Tuning a minibinder against an Odoribacter MarR family regulator

The target is a MarR family transcriptional regulator from Odoribacter, possibly just one domain of it.

Target sequence: MQNQIDTLRQLNYELIKNLGLFRQRAGLSFGQRHTLYHINAHQGLSIQELAELLQVDHSTMSRNVKKLMQADLVETFQDDADKRRKMIALSAVGRQVLDEATESINLTISNALQSLDEDEIENVITNLRKYSKALEGVR

The binder is an 87-residue minibinder that starts as: MTEKELIQLIMATFFYAEEAGINIDDPNVTPEQLAEVAKKLAKDFPGITPKKIVDIMFFVLGFPELPDEDIDALKKEVLKELEEFVQ

Here is the predicted structure of the unmutated complex.
């Protein structure tokens, strides 16, 4: 049991590392990609709503949004109902860059799968789904 | 440490590292840059020990272009500096 736990702990770390989940992709840091991902998933987000979603303080989110605006990745506009609310949406460039970053992650996975046959791929999916579900149940 | 606090620490690490100009793909990261991030994290999360802050920070940032021994040396230097800062 302890050897299996140690092996799984090491494998969890290796998976995160080898996926390069936190690396820059398409010129975006993970924080920027995560920010753009949530903006893309919603229509008309305030900075406060975005800070709550990403679980960071408002000042940190405001600085990050300012950088994204300077890079032309997001647009801000005033809420018609409350002119003090700054609303955030992806620009066309921001959507394109987010899609490129997503494609980069997908390519990493696709390249790794080339070394596996169809049965091996199915086994990975089946067993990772079971493991992920077991972890969710004890969370 | 709660799951919420852990997520907050992880997200703050990403944003503070970006603000400090740290590129995790660049092998030229300095202990001074990392210590500045660690100090901001310690200020925001005073209930988390310096060792845990540094461990999580290095886990999150990863430094895939550095050998393990260089990562370990950086961790030790940053931890020493952070422990002195929070005294």

The site on the target spans helices and loops. It offers nonpolar side chains, including F22, F30, L54, V56 and M61, alongside polar and charged ones such as S29, Q55, D57, R63 and N64. The binder meets it mainly through its first helix. All structures and outcomes here come from computational predictions of the interface, not from measurements.

Q: Binder K4, in the first helix, only grazes target Q55. Is K4N likely to gain or lose affinity?

A: Likely neither; predicted affinity holds, and the starting design remains the running best. N4 grazes Q55 too, suggesting that the lysine's charge adds little.

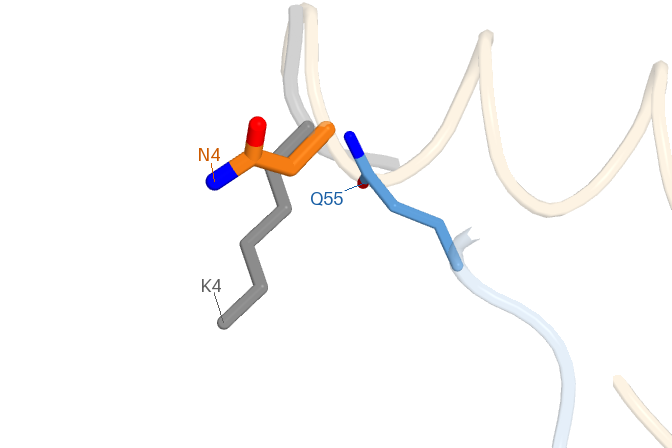
K4N beside target Q55, with the old side chain gray, the new one orange and target residues blue. In every panel, a dashed line is a polar contact in that particular model; the description keeps to bonds found in a majority of the models.

Q: Binder Q8, in the first helix, rests against target Q55, while binder loop residue N23 brushes target Q24. Is Q8H with N23Q worth pursuing?

A: No, it is predicted to bind worse. The variant cannot be placed reliably on the target, so its contacts offer no explanation, and neither mutation can be singled out.

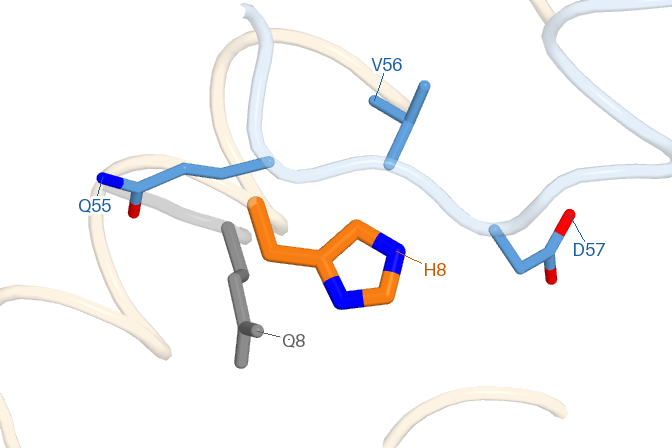
Q8H with target Q55, V56 and D57.

Q: Binder A12, in the first helix, scarcely reaches target V56. Does A12Y favour binding or disfavour it?

A: It favours predicted binding and joins the running best. Y12 lies against target V56 and T60 and hydrogen-bonds to D57, including its backbone. Tyrosine probably suits this spot because its ring covers surface beyond alanine's reach while its hydroxyl finds a polar partner.

Elsewhere, binder Q8 gains a hydrogen bond to the target Q55 backbone, binder E19 gains one to target N64, and binder I10 meets target F22. Binder D25 loses its salt bridge to target R23, and binder D44 no longer sits near the like charge of target D57.

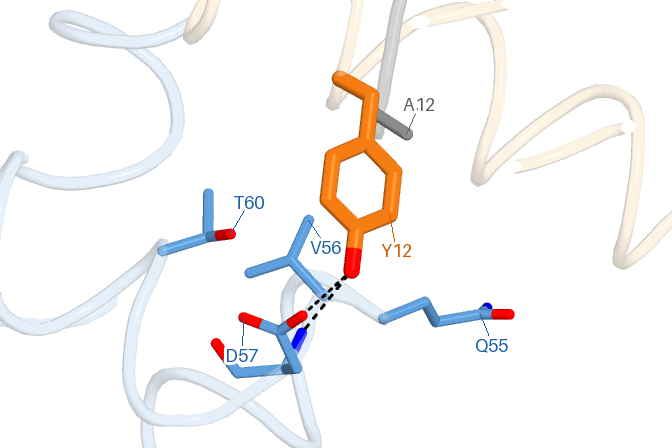
A12Y with target Q55, V56, D57 and T60.

Q: In the running best, binder E18 in the first helix only skims target S29, Q32, N64 and K67. Is E18D likely to raise or lower affinity?

A: It is predicted to raise it, and is carried forward. D18 hydrogen-bonds to target S29 and makes a backbone hydrogen bond with target K67. The shorter side chain may hold the same charge in a better position. Binder P64 and E65 also engage target R23, by packing and a salt bridge respectively, while binder I7 leaves target Q55.

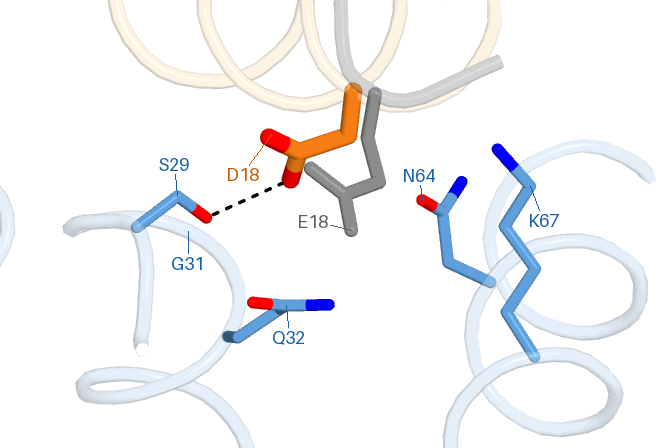
E18D with target S29, G31, Q32, N64 and K67.

Q: Binder N23 lightly touches target Q24 from its loop. Is N23Y worth pursuing?

A: No, modelled binding is worse. Y23 finds no lasting partner, and the salt bridge from binder E65 to target R23 disappears. The ring seems to have nothing to settle against.

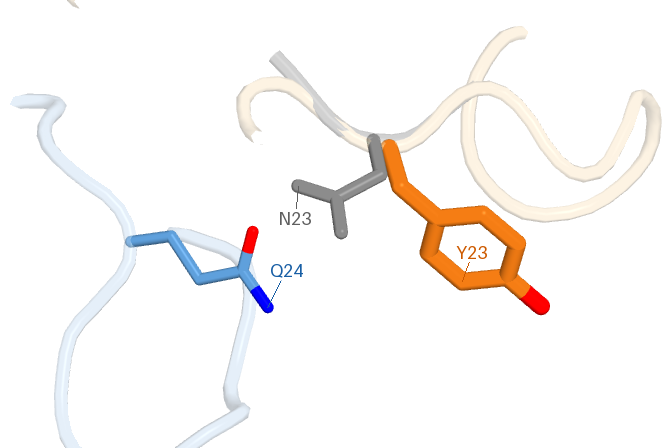
N23Y beside target Q24.

Q: Binder F14, in the first helix, presses against target F22, F30 and G31. Does F14V favour binding or disfavour it?

A: Neither, by the prediction, so the running best keeps F14. Valine retains only the contact with target F30, which suggests that a full aromatic ring is not essential here.

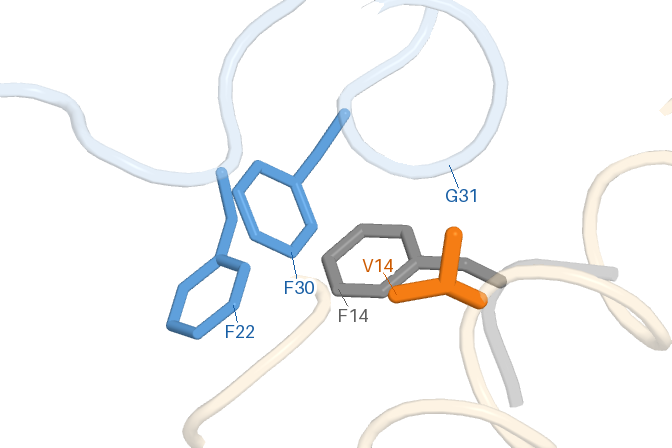
F14V with target F22, F30 and G31.

Q: Binder K4 grazes target Q55, and binder D18 hydrogen-bonds with target S29 and K67. Is K4E with D18M likely to gain or lose affinity?

A: A large loss is predicted, and no dependable bound arrangement emerges. Methionine cannot reproduce aspartate's side-chain hydrogen bonding, a plausible cause, but the charge reversal at binder position 4 may also matter.

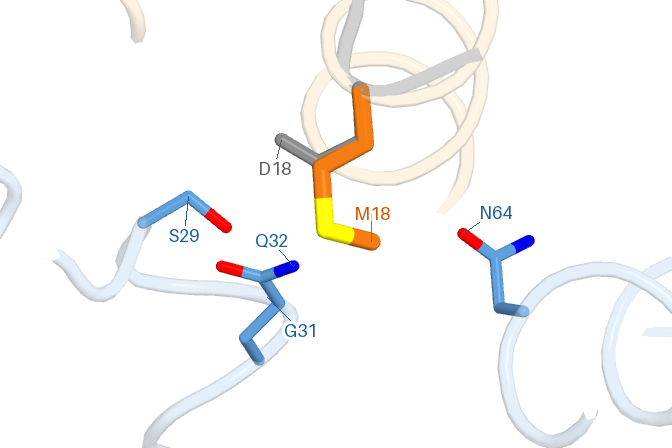
D18M laid onto the earlier design's pose, with target S29, G31, Q32 and N64.

Q: Binder E19, in the first helix, forms a salt bridge with target R63 and a hydrogen bond to target N64. Is E19L worth pursuing?

A: Not for binding, which is predicted to be about the same, so E19 stays. L19 lies along target R63, N64 and K67, while binder P64 and E65 let go of target R23. Packing against the carbon stretches of those polar side chains may offset the lost bonds.

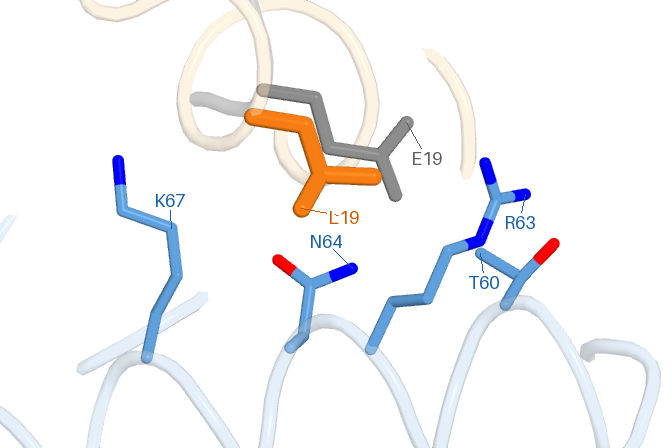
E19L with target T60, R63, N64 and K67.

Q: E19Q keeps the shape of that binder glutamate, the partner of target R63 and N64, but removes its charge. Does it favour binding or disfavour it?

A: It disfavours predicted binding. Q19 rests on target R63 with neither the salt bridge nor the hydrogen bond. It apparently gives up glutamate's interactions without gaining leucine's broader packing.

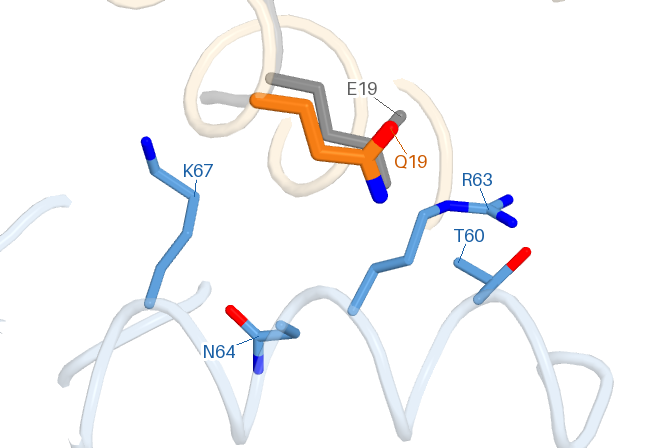
E19Q with target T60, R63, N64 and K67.

Q: Binder D18 bonds with target S29 and K67, and binder N23 brushes target Q24. Is D18N with N23T likely to gain or lose affinity?

A: It is expected to lose a great deal, and its position on the target is uncertain. The charge at binder position 18 may matter, though the accompanying loop mutation prevents a firm conclusion.

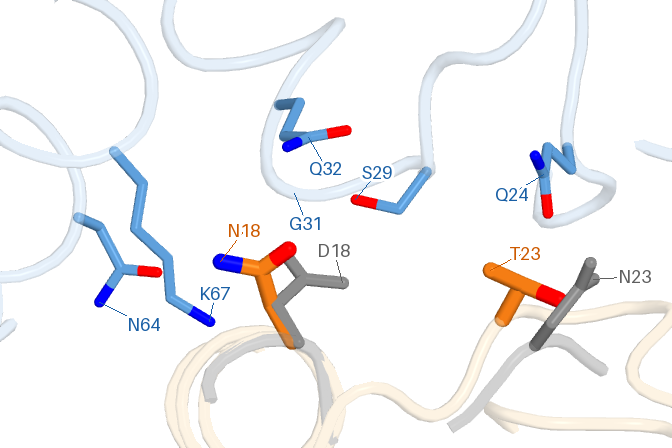
D18N and N23T laid onto the earlier design's pose, with target Q24, S29, G31, Q32, N64 and K67.

Q: Binder K4 makes only glancing contact with target Q55. Is K4F worth pursuing?

A: No, computed binding is worse. Binder F4 and I7 both settle against target Q55, so the contacts do not explain the decline. Extra packing need not make a better design.

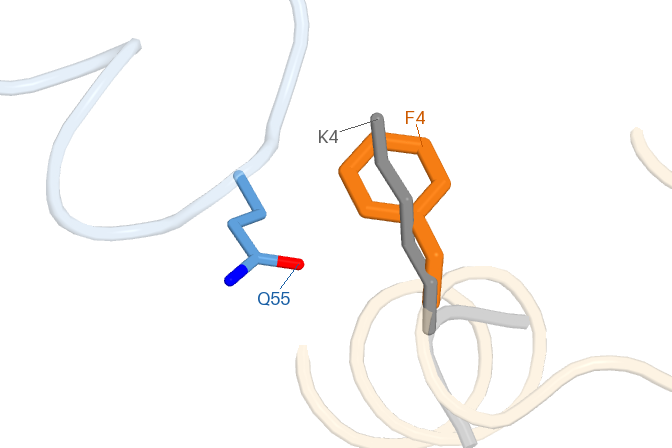
K4F beside target Q55.

Q: Binder F14 covers target F22, F30 and G31, and binder E19 pairs with target R63 and N64. Does F14L with E19N favour binding or disfavour it?

A: It strongly disfavours predicted binding. L14 keeps the same partners, N19 trades glutamate's bonds for a hydrogen bond to target K67, and binder I7 regains target Q55. Losing the salt bridge without nonpolar packing in return would echo E19Q, but neither mutation is tested alone.

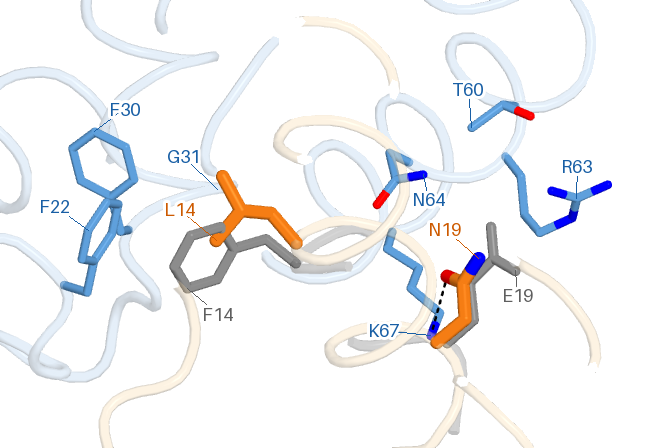
F14L and E19N with target F22, F30, G31, T60, R63, N64 and K67.

Q: Binder F15, in the first helix, nestles among target G31, L54, V56, T60, M61 and N64. Is F15S likely to gain or lose affinity?

A: Predicted affinity falls sharply, and the variant has no reliable placement. Small, polar serine probably leaves this largely nonpolar pocket empty.

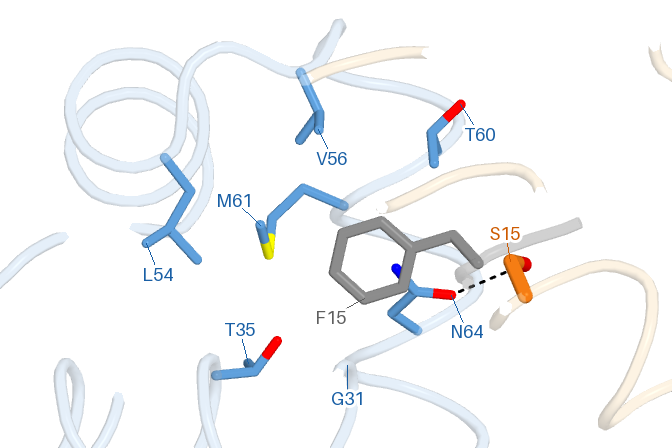
F15S with target G31, T35, L54, V56, T60, M61 and N64.

Q: Is F15Q, which replaces the same binder ring beside target L54, V56 and M61, worth pursuing?

A: No, it is predicted to bind far worse. Q15 touches target T60 and hydrogen-bonds to target N64, but the rest of the ring's packing is gone. Although binder I7 regains target Q55, binder M11 loses target L54, and binder D18 and E19 lose their hydrogen bonds with target K67 and N64, respectively. A new polar bond seems a poor substitute for filling the pocket.

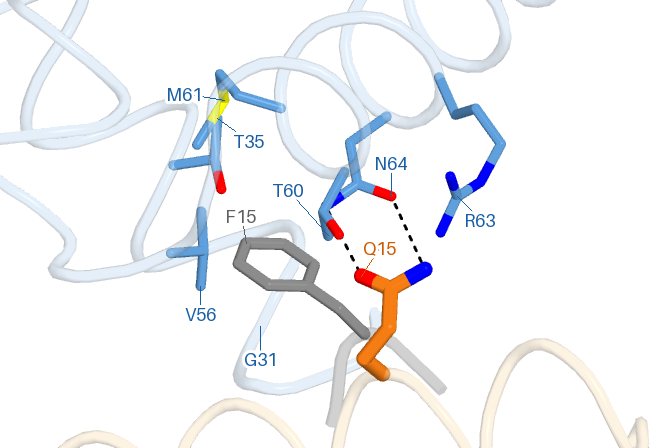
F15Q with target G31, T35, V56, T60, M61, R63 and N64.

Q: Binder A17, in the first helix, has no consistent target partner, and binder loop residue I24 skims target F22, R23 and Q24. Does A17S with I24P favour binding or disfavour it?

A: The pair favours predicted binding, and both mutations enter the running best. S17 still lacks a partner and P24 only brushes target Q24. Binder D18 loses its backbone bond with target K67, and binder E65 its salt bridge to target R23, so contacts do not explain the gain. Proline might stiffen the loop, but the credit cannot be assigned to either mutation.

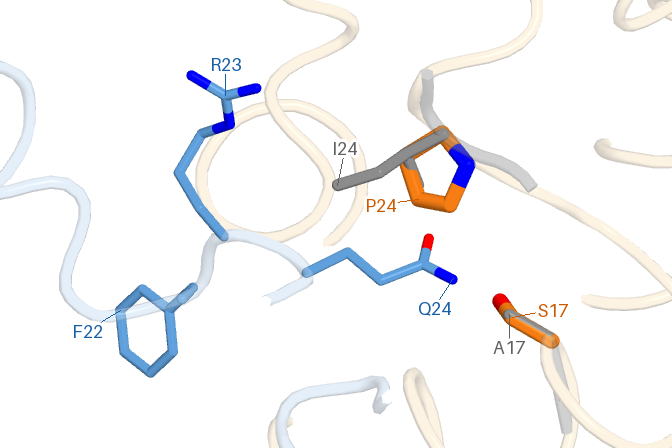
I24P and A17S with target F22, R23 and Q24.

Q: Binder F14 now rests on target F22 and F30, and binder V60, in the third helix, also meets F22. Is F14L with V60K likely to gain or lose affinity?

A: A large loss is predicted. L14 contacts target F30 and G31, while K60 lies against target F22. Binder Q8 loses its hydrogen bond to target Q55, binder I10 leaves target F22, and binder F15 leaves target G31. New bonds from binder D25 and E65 to the target's Q24 backbone and R23 apparently do not compensate. A charge beside nonpolar F22 may be costly, though F14L could share the blame.

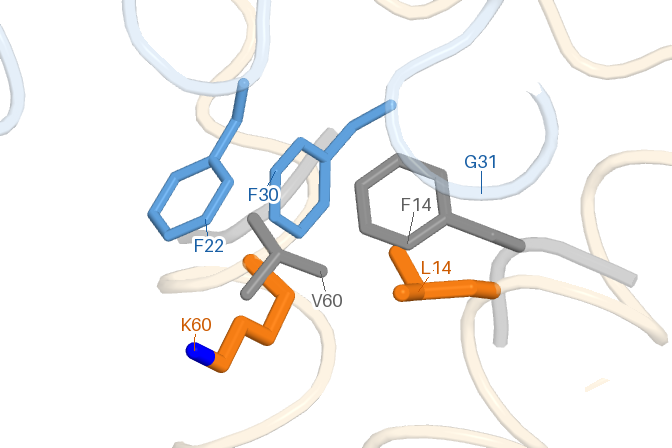
F14L and V60K with target F22, F30 and G31.

The best design overall carries A12Y, A17S, E18D and I24P. It is predicted to bind far better than the start, with a confidently modelled interface.

Final sequence: MTEKELIQLIMYTFFYSDEAGINPDDPNVTPEQLAEVAKKLAKDFPGITPKKIVDIMFFVLGFPELPDEDIDALKKEVLKELEEFVQ

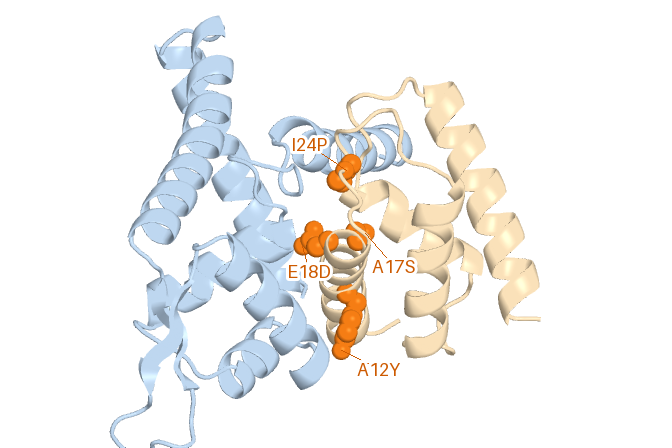
The final complex, with the target pale blue, the binder pale orange and side chains that differ from the start as orange spheres.

The predictions favour a first helix with a large nonpolar side chain, F15, in the pocket around target L54, V56 and M61. Around it, they favour binder Y12 reaching target D57, a short acidic D18 beside target S29, and E19 paired with target R63, although leucine does about as well there. Binder position 14 accepts phenylalanine or valine against target F30. Further support comes from binder Q8 on target Q55, M11 on target H34 and L54, I10 and V60 on target F22, and F59 on target Y13 and I16. Binder S17 and P24 are favoured as a pair.

On the binder, the predictions argue against polar replacements at position 15, glutamine at 19, and aromatic rings at the peripheral positions 4 and 23. More tentatively, since the evidence comes from paired mutations, they favour keeping the charge at 18 and keeping position 60 nonpolar.